# Fitting an antibody to an anti-sigma factor antagonist

How does an antibody cover oily side chains when charged ones sit right beside them? This site on an anti-sigma factor antagonist from Bacillota mixes valine, phenylalanine, leucine and isoleucine with acidic residues and a lysine. Burying the nonpolar groups is favorable, but any polar group stripped of water needs a new partner.

Target sequence: MKNITIPENFSVEEASEYRKKLNELIENGEKDFTLDFSNCTFIDSTGLGVLVGVYKKCNELNGNFVVQSITNPQVLKIFKLTRLDKVFNIAK

Starting antibody Fv: VH: QLQLQESGPGLVKPSETLTLTCTVSGGSISNRKYYWVWIRQPPGKGLEWIGHIYPSGKAFYNPSLKSRVTVSVDTSKNQFSLKLNSVAATDTALYYCARVDKKYGHGGLDIWGQGTLVTVSS VL: QSALTQPASVSGSPGQSITISCTGTSSDIVGLYDASWYQQHPGKAPELMIYKASNRLSGVSDRFSGSKSGNTASLTISGLQAEDEADYYCSSYTINPQLVFGGGTKLTVL

Predicted structure:
């Protein structure tokens, strides 16, 4: 299980860096991820796209994808608006 | 310390292209803590976001303008620019460039240029 | 029209408190918990006053305060002074991200 800390701003440039990082980990054999959102206060469509992409790849590999510690109300609202709160395994 | 200055023509003819440049002084346009924004204000009206650009060159645009607008960065000149094609009288406005400092949240425009008036007229 | 609704004008007498509301009219507006407020005097560029809904920028008087509830951000000015007469704009954003300004509120003192 690979533990990844999501930055305060998970958008545009930051999200693109994480897309590259996470895809490289998957190519190197990682298939089980826990993504820690305790520091995250902003996410946009770029950040959401990274999460969906990694989620799909984990499922294809029969791995695990867990989102945890969403503490920011705005971030939680975005997950609910997009219904990704119903798609992802979200832990406290 | 960091300052923004708009430059470009004050008068543009209908159907032509408006080009504005914002010069950044007292700091680097490549600093990833920031991103760079164009805003306009038609006379007597409110503020309208035109678009914004990150140091990487990734840009985002107001959907109402997206077909006509391009924002770009020139790191060698420490400048970012606005191009608006096929201008009409409704594009007459005061044009501002501004900075977002991410520590103030998304869309916290903490530094503004003084603005430059652009009139679209024959 | 703007996806952020502000009253077109508000007024108050010196020493009073006034509140300017900023309400998201679309589900696409997701940034009101992170809303910003700007003051614009005539002939001047807007100036950032409040960021992240309730934080004052350095140098902004403590007579200015921001708050949020649900789909509405609010700016309150206490101890109203003549110099507070200006236009006030809120801003927020969508997940795209798209930045959005409210239509602005003209504050008249007296």
């Amino acid at each position: 299980m690979k533990n990844i800390t999501i930055p305060e701003n998970f958008s545009v440039e930051e999200a693109s860096e994480y897309r590259k990082k996470l895809n490289e980990l998957i190519e190197n054999g990682e298939k089980d991820f826990t993504l820690d959102f305790s520091n995250c206060t902003f996410i946009d469509s770029t950040g959401l796209g990274v999460l969906v992409g990694v989620y799909k790849k984990c499922n294809e590999l029969n791995g695990n994808f867990v989102v945890q510690s969403i503490t920011n109300p705005q971030v939680l609202k975005i997950f609910k608006l997009t219904r990704l709160d119903k798609v992802f395994n979200i832990a406290k | 310390q960091l300052q923004l200055q708009e430059s470009g023509p004050g008068l543009v003819k209908p159907s032509e292209t408006l080009t504005l440049t914002c010069t950044v002084s007292g700091g680097s346009i490549s600093n990833r803590k920031y991103y760079w924004v164009w805003i306009r204000q038609p006379p007597g009206k409110g503020l309208e976001w035109i678009g914004h650009i990150y140091p990487s060159g990734k840009a985002f645009y107001n959907p109402s303008l997206k077909s006509r607008v391009t924002v770009s960065v020139d790191t060698s000149k420490n400048q970012f620019s606005l191009k608006l094609n096929s201008v009409a009288a409704t594009d007459t406005a005061l044009y501002y460039c501004a900075r977002v400092d991410k520590k103030y949240g998304h869309g916290g425009l903490d530094i503004w240029g003084q603005g430059t008036l652009v009139t679209v007229s024959s | 029209q703007s996806a952020l609704t502000q009253p077109a004008s508000v007024s108050g007498s010196p020493g009073q408190s006034i509140t300017i509301s900023c309400t998201g009219t679309s589900s696409d507006i997701v940034g009101l918990y992170d809303a910003s407020w700007y003051q614009q005097h005539p002939g001047k560029a807007p100036e950032l006053m409040i960021y992240k809904a309730s934080n004052r920028l350095s140098g902004v008087s403590d007579r200015f305060s921001g708050s949020k509830s649900g789909n509405t951000a609010s700016l309150t000015i206490s101890g109203l002074q003549a110099e507070d007469e200006a236009d006030y704009y809120c801003s927020s954003y969508t997940i795209n991200p798209q930045l959005v300004f409210g239509g602005g509120t003209k504050l008249t003192v007296l």

All structures here are modeled, so every effect on binding is a prediction. Antibody residues carry VH or VL, and unlabeled residues belong to the target. Numbering runs sequentially along each chain. Each round makes its swaps on the best design so far, and they carry forward only where stated.

## VH CDR2 and the VL loops

Round 1. What follows from changing VH tyrosine 54 to histidine and VL aspartate 34 to threonine? The tyrosine rests against Val12 and Glu13, and the aspartate has a backbone hydrogen bond with Gln74.

Result: Predicted binding is much weaker. The complex cannot be modeled reliably, so neither swap can be singled out.

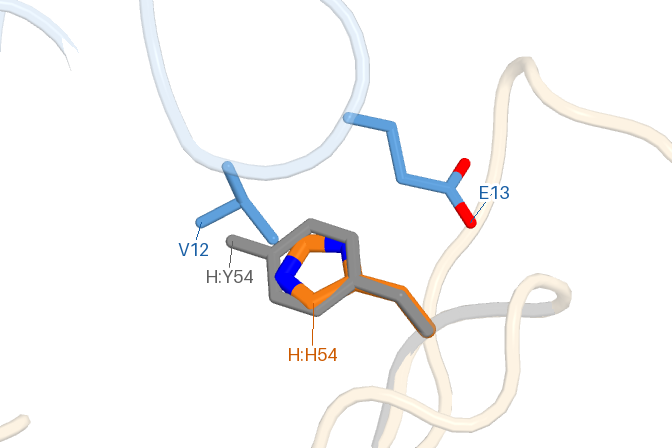
VH tyrosine 54 to histidine, overlaid on the earlier pose near Val12 and Glu13, with the old side chain gray, the new one orange and target residues blue. Throughout, dashed lines are the polar contacts of just the one model drawn; the text counts only contacts that most of the models share.

Round 2. What about VH lysine 58 to isoleucine with VL isoleucine 95 to phenylalanine? The lysine touches Val12. VL Ile95, in CDR3, meets Leu48 and Ile78 and hydrogen-bonds to Ser45 through its backbone.

Result: Predicted binding is stronger, and both swaps carry forward. VH Ile58 still touches Val12, while VL Phe95 keeps the old contacts and adds packing against Asp44, Ser45 and Thr82. The ring may fill space better, or isoleucine may suit the oily valine better than lysine does.

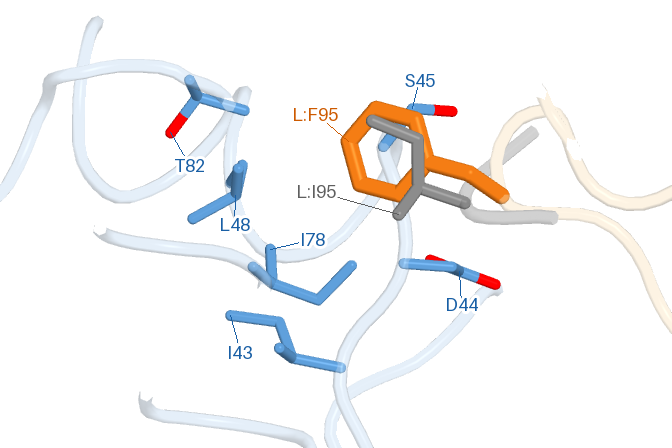
VL isoleucine 95 to phenylalanine, among Asp44, Ser45, Leu48, Ile78 and Thr82.

Round 3. How does VL CDR1 respond to tyrosine 33 to serine and aspartate 34 to asparagine? These now lie against Gln74 and Phe42, respectively.

Result: The predicted effect is negative. VL Asn34 retains Phe42, but VL Ser33 only grazes Gln74. Losing either the ring's surface or the acid's charge could be responsible.

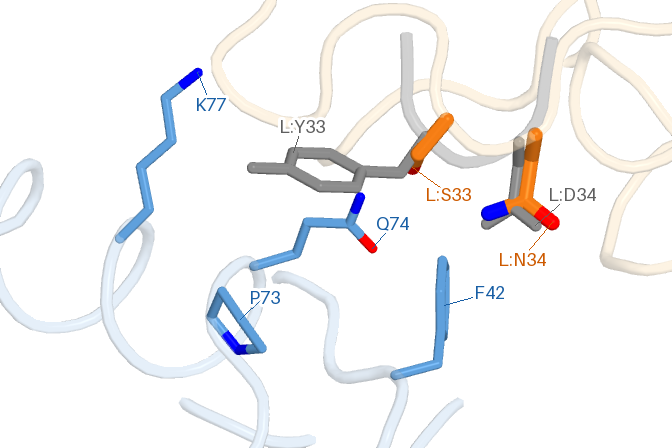
VL tyrosine 33 to serine and aspartate 34 to asparagine, near Phe42, Pro73, Gln74 and Lys77.

## The CDR3 loops around Phe42 and Asp44

Round 4. What happens with VH histidine 106 to phenylalanine and VL tyrosine 93 to arginine? Both old rings contact Phe42; the histidine also hydrogen-bonds to Asn9, and the tyrosine to Asp44.

Result: The pair is predicted to weaken binding greatly, and no dependable pose emerges. Disturbing two rings that combine packing with hydrogen bonding is a plausible cause.

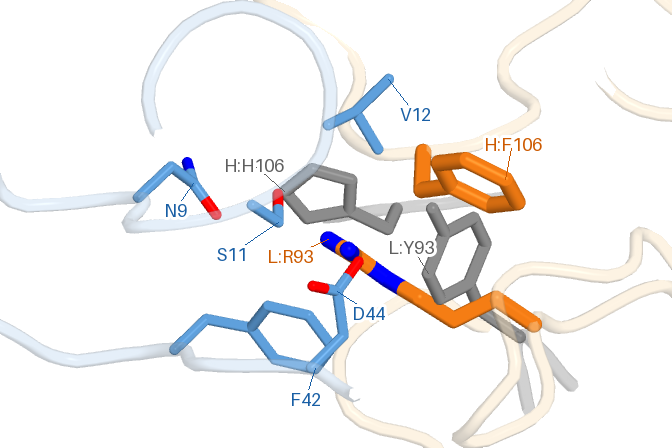
VL tyrosine 93 to arginine and VH histidine 106 to phenylalanine, near Asn9, Phe42 and Asp44.

Round 5. What if the swaps are VH histidine 106 to valine, VL phenylalanine 95 to histidine and VL proline 97 to asparagine? The old histidine meets Asn9 and Phe42, the phenylalanine covers the patch around Leu48, and the proline touches Val12.

Result: Predicted binding is weaker. VL Asn97 gains a hydrogen bond to Asp44 as VL Tyr93 loses its own. VH Val106 packs without bonding to Asn9, and VL His95 packs only against Ile78. The losses apparently outweigh the gains.

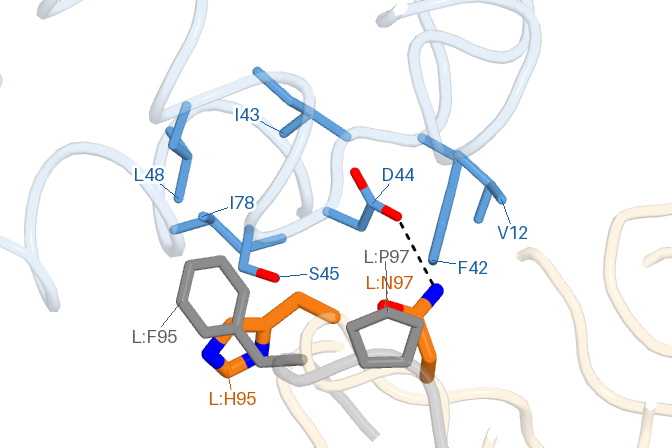
VL phenylalanine 95 to histidine and proline 97 to asparagine, near Val12, Asp44, Leu48 and Ile78.

Round 6. How do VH proline 55 to glycine, VH isoleucine 58 to glycine and VL tyrosine 93 to arginine fare? The proline skims Glu13, the isoleucine meets Val12, and the tyrosine engages Phe42 and Asp44.

Result: The predicted effect is strongly negative, with no trustworthy pose. The glycines may loosen VH CDR2, and arginine may be a poor substitute for the ring.

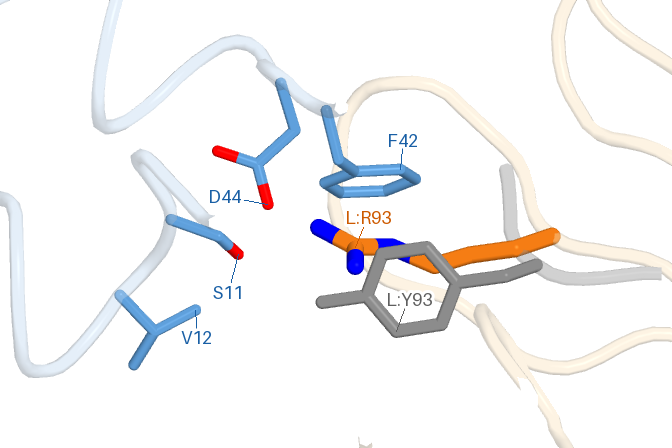
VL tyrosine 93 to arginine, overlaid on the earlier pose near Ser11, Val12, Phe42 and Asp44.

Round 7. What comes of VL phenylalanine 95 to isoleucine with VL leucine 99 to tryptophan? The phenylalanine reaches Leu48, Ile78 and Thr82, while the leucine has no lasting target contact.

Result: Predicted binding is far weaker. VL Ile95 keeps its backbone bonds to Ser45 but packs only against Asp44. VL Trp99 stays off the target, though its bulk could distort nearby loops.

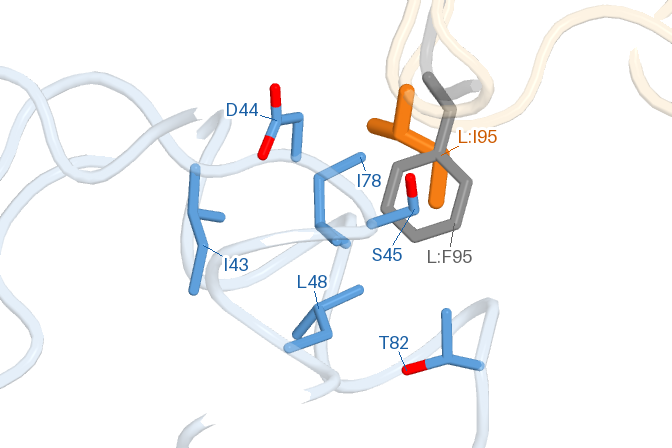
VL phenylalanine 95 to isoleucine, beside Asp44, Ser45, Leu48, Ile78 and Thr82.

## The CDR1 loops and their neighbors

Round 8. What do VH arginine 32 to phenylalanine, VH phenylalanine 60 to valine and VL tyrosine 33 to leucine do? The arginine forms salt bridges with Glu13 and Glu17, the phenylalanine touches Val12, and the tyrosine touches Gln74.

Result: Together they are predicted to weaken binding. VH Val60 keeps Val12, but VH Phe32 hardly reaches Glu13 and VL Leu33 loses steady contact. Removing a positive charge beside the acidic helix probably contributes.

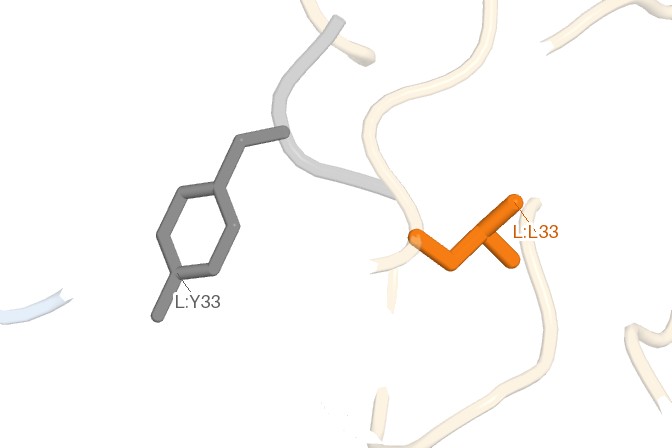
VL tyrosine 33 to leucine, with the old binder overlaid on the new pose and no target residue close enough to draw.

Round 9. What about reshaping VL CDR1 with isoleucine 29 to valine, valine 30 to leucine and leucine 32 to phenylalanine? Only VL Val30 consistently touches the target, at Lys77 and Ile78.

Result: The predicted effect is positive, and all three swaps are kept. VL Val29 and VL Leu30 sit off the target, while VL Phe32 covers Ile78 and Leu81 and the VL Gly31 backbone bonds to Lys77. VL Phe95 gives up Ile78. The loop seems to find a better fit against this helix.

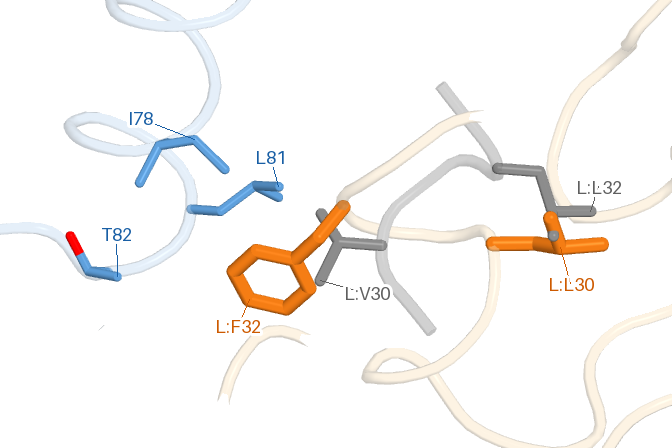
VL leucine 32 to phenylalanine and valine 30 to leucine near Ile78, Leu81 and Thr82, with the old binder overlaid on the new pose.

Round 10. In this setting, what follows VL phenylalanine 95 to isoleucine and VL proline 97 to asparagine? The phenylalanine lies against Asp44, Ser45, Leu48 and Thr82, and the proline against Val12 and Thr46.

Result: Predicted binding is about the same, and neither swap is kept. VL Ile95 packs less but retains its Ser45 bonds, and VL Asn97 replaces VL Tyr93 in bonding to Asp44. Phenylalanine appears dispensable here, which casts some suspicion on the tryptophan in round 7.

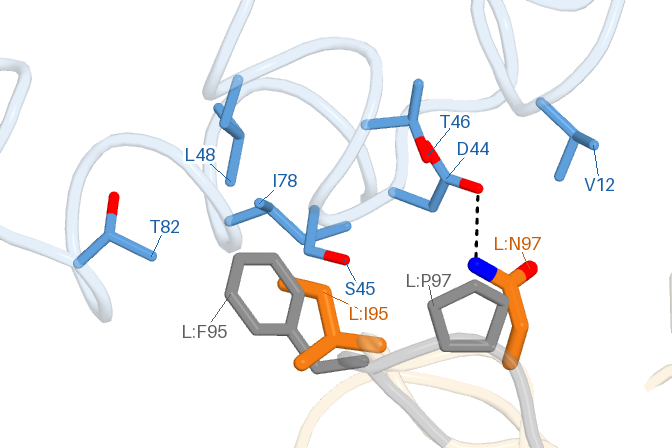
VL phenylalanine 95 to isoleucine and proline 97 to asparagine, near Val12, Asp44, Ser45, Thr46 and Leu48.

Round 11. Where do VH proline 55 to glycine and VL tyrosine 33 to arginine lead? The proline brushes Glu13. The tyrosine now contacts Phe42 and Ile78 and hydrogen-bonds to the Ile43 backbone.

Result: These swaps are predicted to weaken binding sharply. VL Arg33 keeps Phe42 but bonds to Asn9 and Thr41 instead. Beside the glycine, VH Ser56 loses its packing and backbone bond with Glu13, and the salt bridge from VH Lys102 shifts from Glu14 to Glu13. Both sides of the interface may be disturbed.

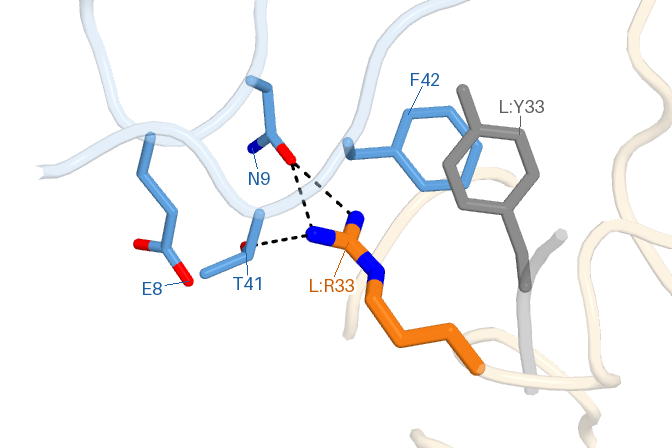
VL tyrosine 33 to arginine near Glu8, Asn9, Thr41 and Phe42, with the old binder overlaid on the new pose.

Round 12. How about VH arginine 32 to tyrosine with VL phenylalanine 95 to histidine? The arginine pairs with Glu17, and the phenylalanine's contacts include Leu48 and Thr82.

Result: Predicted binding is much weaker. VH Tyr32 merely grazes Glu13, and VL His95 holds Asp44 and Ser45 but misses Leu48 and Thr82. Isoleucine misses those too in round 10, so the lost salt bridge or histidine's polarity is the likelier cause.

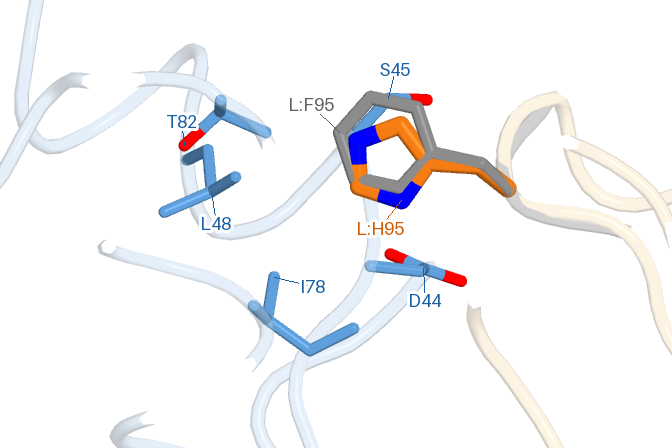
VL phenylalanine 95 to histidine, among Asp44, Ser45, Leu48, Ile78 and Thr82.

## The VH face around Asn9 and Val12

Round 13. What is the effect of VH phenylalanine 60 to histidine and VH histidine 106 to lysine? The first touches Val12, and the second bonds to Asn9 while leaning on Phe42.

Result: The predicted effect is negative. VH Lys106 keeps Phe42 but bonds to Ser11 instead. VH His60 still meets Val12, although VH Ile58 no longer does. Poorer nonpolar cover for that valine may be part of the cost.

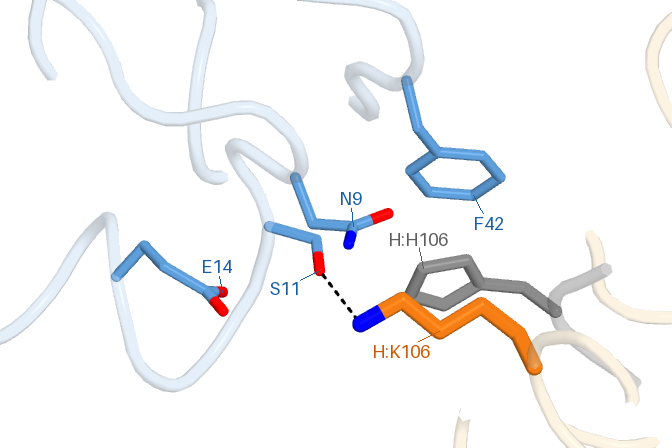
VH histidine 106 to lysine, near Asn9, Ser11, Glu14 and Phe42.

Round 14. What happens with VH tyrosine 35 to phenylalanine in CDR1 and VH glycine 108 to alanine in CDR3? Neither old residue has a persistent target contact.

Result: The pair is predicted to strengthen binding and carries forward. Both residues remain off the target, while VH His106 adds packing against Asn9. The contacts explain little; the swaps may steady the loops from behind.

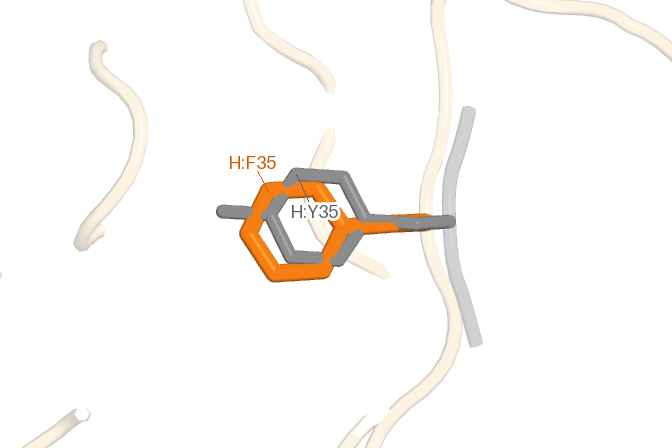
VH tyrosine 35 to phenylalanine, with no target residue close enough to draw.

## The VL face around Ser45 and Ile78

Round 15. How do VH asparagine 31 to serine, VL phenylalanine 32 to valine and VL asparagine 96 to isoleucine compare? The first lacks steady contact, the second covers Ile78 and Leu81, and the third skims Ser45.

Result: Predicted binding is essentially unchanged, and the swaps are set aside. VL Val32 meets Gln74, Lys77 and Ile78 and makes a backbone bond to Gln74, while VL Phe95 regains Ile78. These contacts may offset the loss of Leu81.

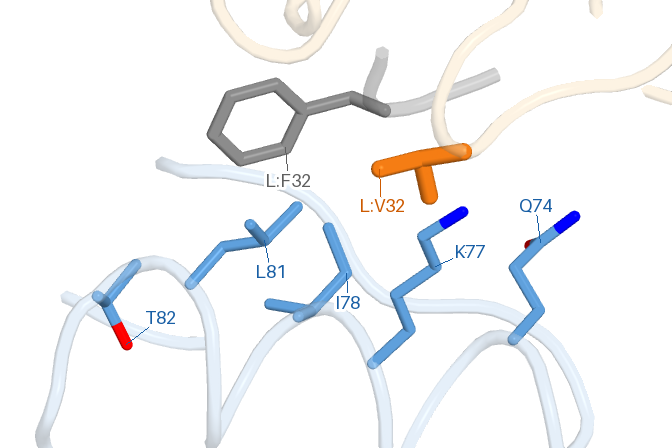
VL phenylalanine 32 to valine, beside Gln74, Lys77, Ile78, Leu81 and Thr82.

Round 16. What about VH isoleucine 58 to lysine, VL leucine 57 to proline and VL phenylalanine 95 to isoleucine? The old isoleucine touches Val12, the CDR2 leucine sits off the target, and the phenylalanine extends to Leu48 and Thr82.

Result: Predicted binding is weaker. VH Lys58 retains Val12, but VL Ile95 falls short of Leu48 and Thr82. This mirrors round 2, though the proline could contribute without touching the target.

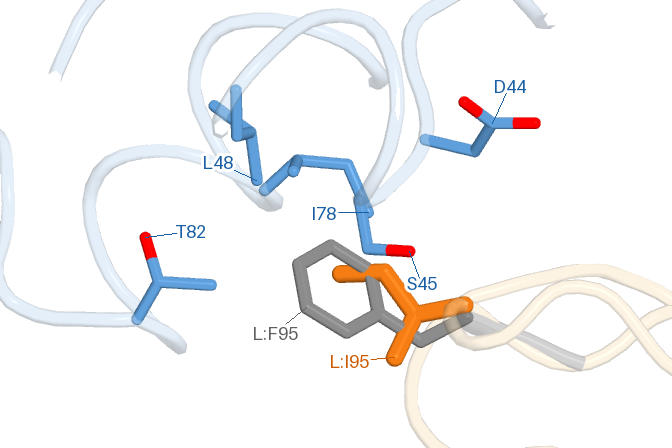
VL phenylalanine 95 to isoleucine, near Asp44, Ser45, Leu48, Ile78 and Thr82.

Round 17. What follows VL phenylalanine 32 to threonine and VL tyrosine 93 to arginine? The phenylalanine covers Ile78 and Leu81. The tyrosine lies against Phe42 and Asp44 and hydrogen-bonds to Ser11 and Asp44.

Result: The predicted effect is strongly negative. The pose shifts, and neither new residue holds a contact. Every design with VL Arg93 fares badly, which suggests it fits poorly despite the nearby acid, although it is never tested alone.

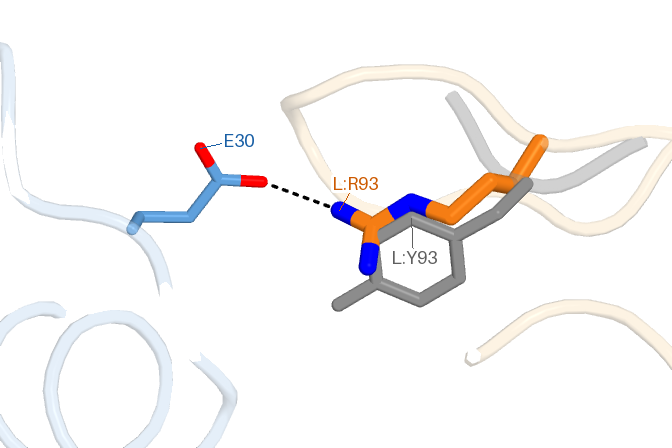
VL tyrosine 93 to arginine near the target's Glu30, with the old binder overlaid on the new pose.

## The whole interface

The best design overall comes from round 14, and its predicted binding is far stronger than the start's. It carries VH Phe35, VH Ile58 and VH Ala108, with VL Val29, VL Leu30, VL Phe32 and VL Phe95.

Its sequence: VH: QLQLQESGPGLVKPSETLTLTCTVSGGSISNRKYFWVWIRQPPGKGLEWIGHIYPSGIAFYNPSLKSRVTVSVDTSKNQFSLKLNSVAATDTALYYCARVDKKYGHGALDIWGQGTLVTVSS VL: QSALTQPASVSGSPGQSITISCTGTSSDVLGFYDASWYQQHPGKAPELMIYKASNRLSGVSDRFSGSKSGNTASLTISGLQAEDEADYYCSSYTFNPQLVFGGGTKLTVL

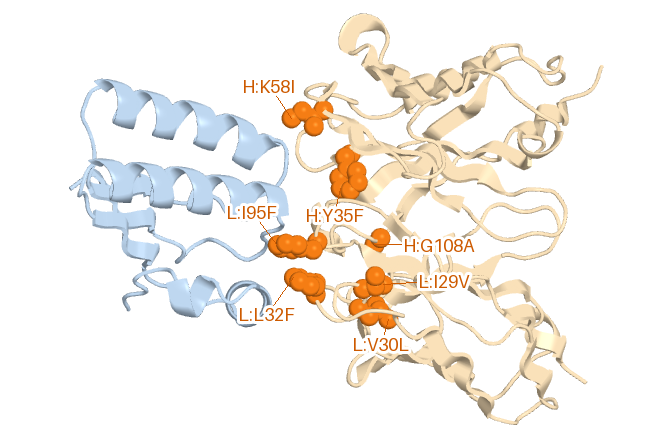
The final complex, with the target pale blue, the binder pale orange and side chains that differ from the start as orange spheres.

So what does this target want? Because the swaps come in groups, each preference is an inference. Along the acidic helix, the predictions favor positive and hydrogen-bonding partners: VH Arg32 for Glu13 and Glu17, VH Lys102 for Glu14, and VH Ser56 for Glu13. Neighboring Val12 takes nonpolar cover from VH Tyr54, VH Ile58 and VH Phe60.

Around Phe42, they favor rings that also hydrogen-bond: VH His106, VL Tyr33 and VL Tyr93. The Leu48, Ile78 and Leu81 patch suits hydrophobic side chains at VL 32 and VL 95, with the latter's backbone bonded to Ser45. Phenylalanine serves at both, though valine at VL 32 and isoleucine at VL 95 each hold level in one combination.

The predictions disfavor designs with arginine at VL 33 or VL 93, histidine at VL 95, or an aromatic ring replacing VH Arg32. Supporting positions deserve care too: VH Phe35 with VH Ala108 is favored, whereas glycine at VH 55 and tryptophan at VL 99 appear only in designs predicted to bind much more weakly.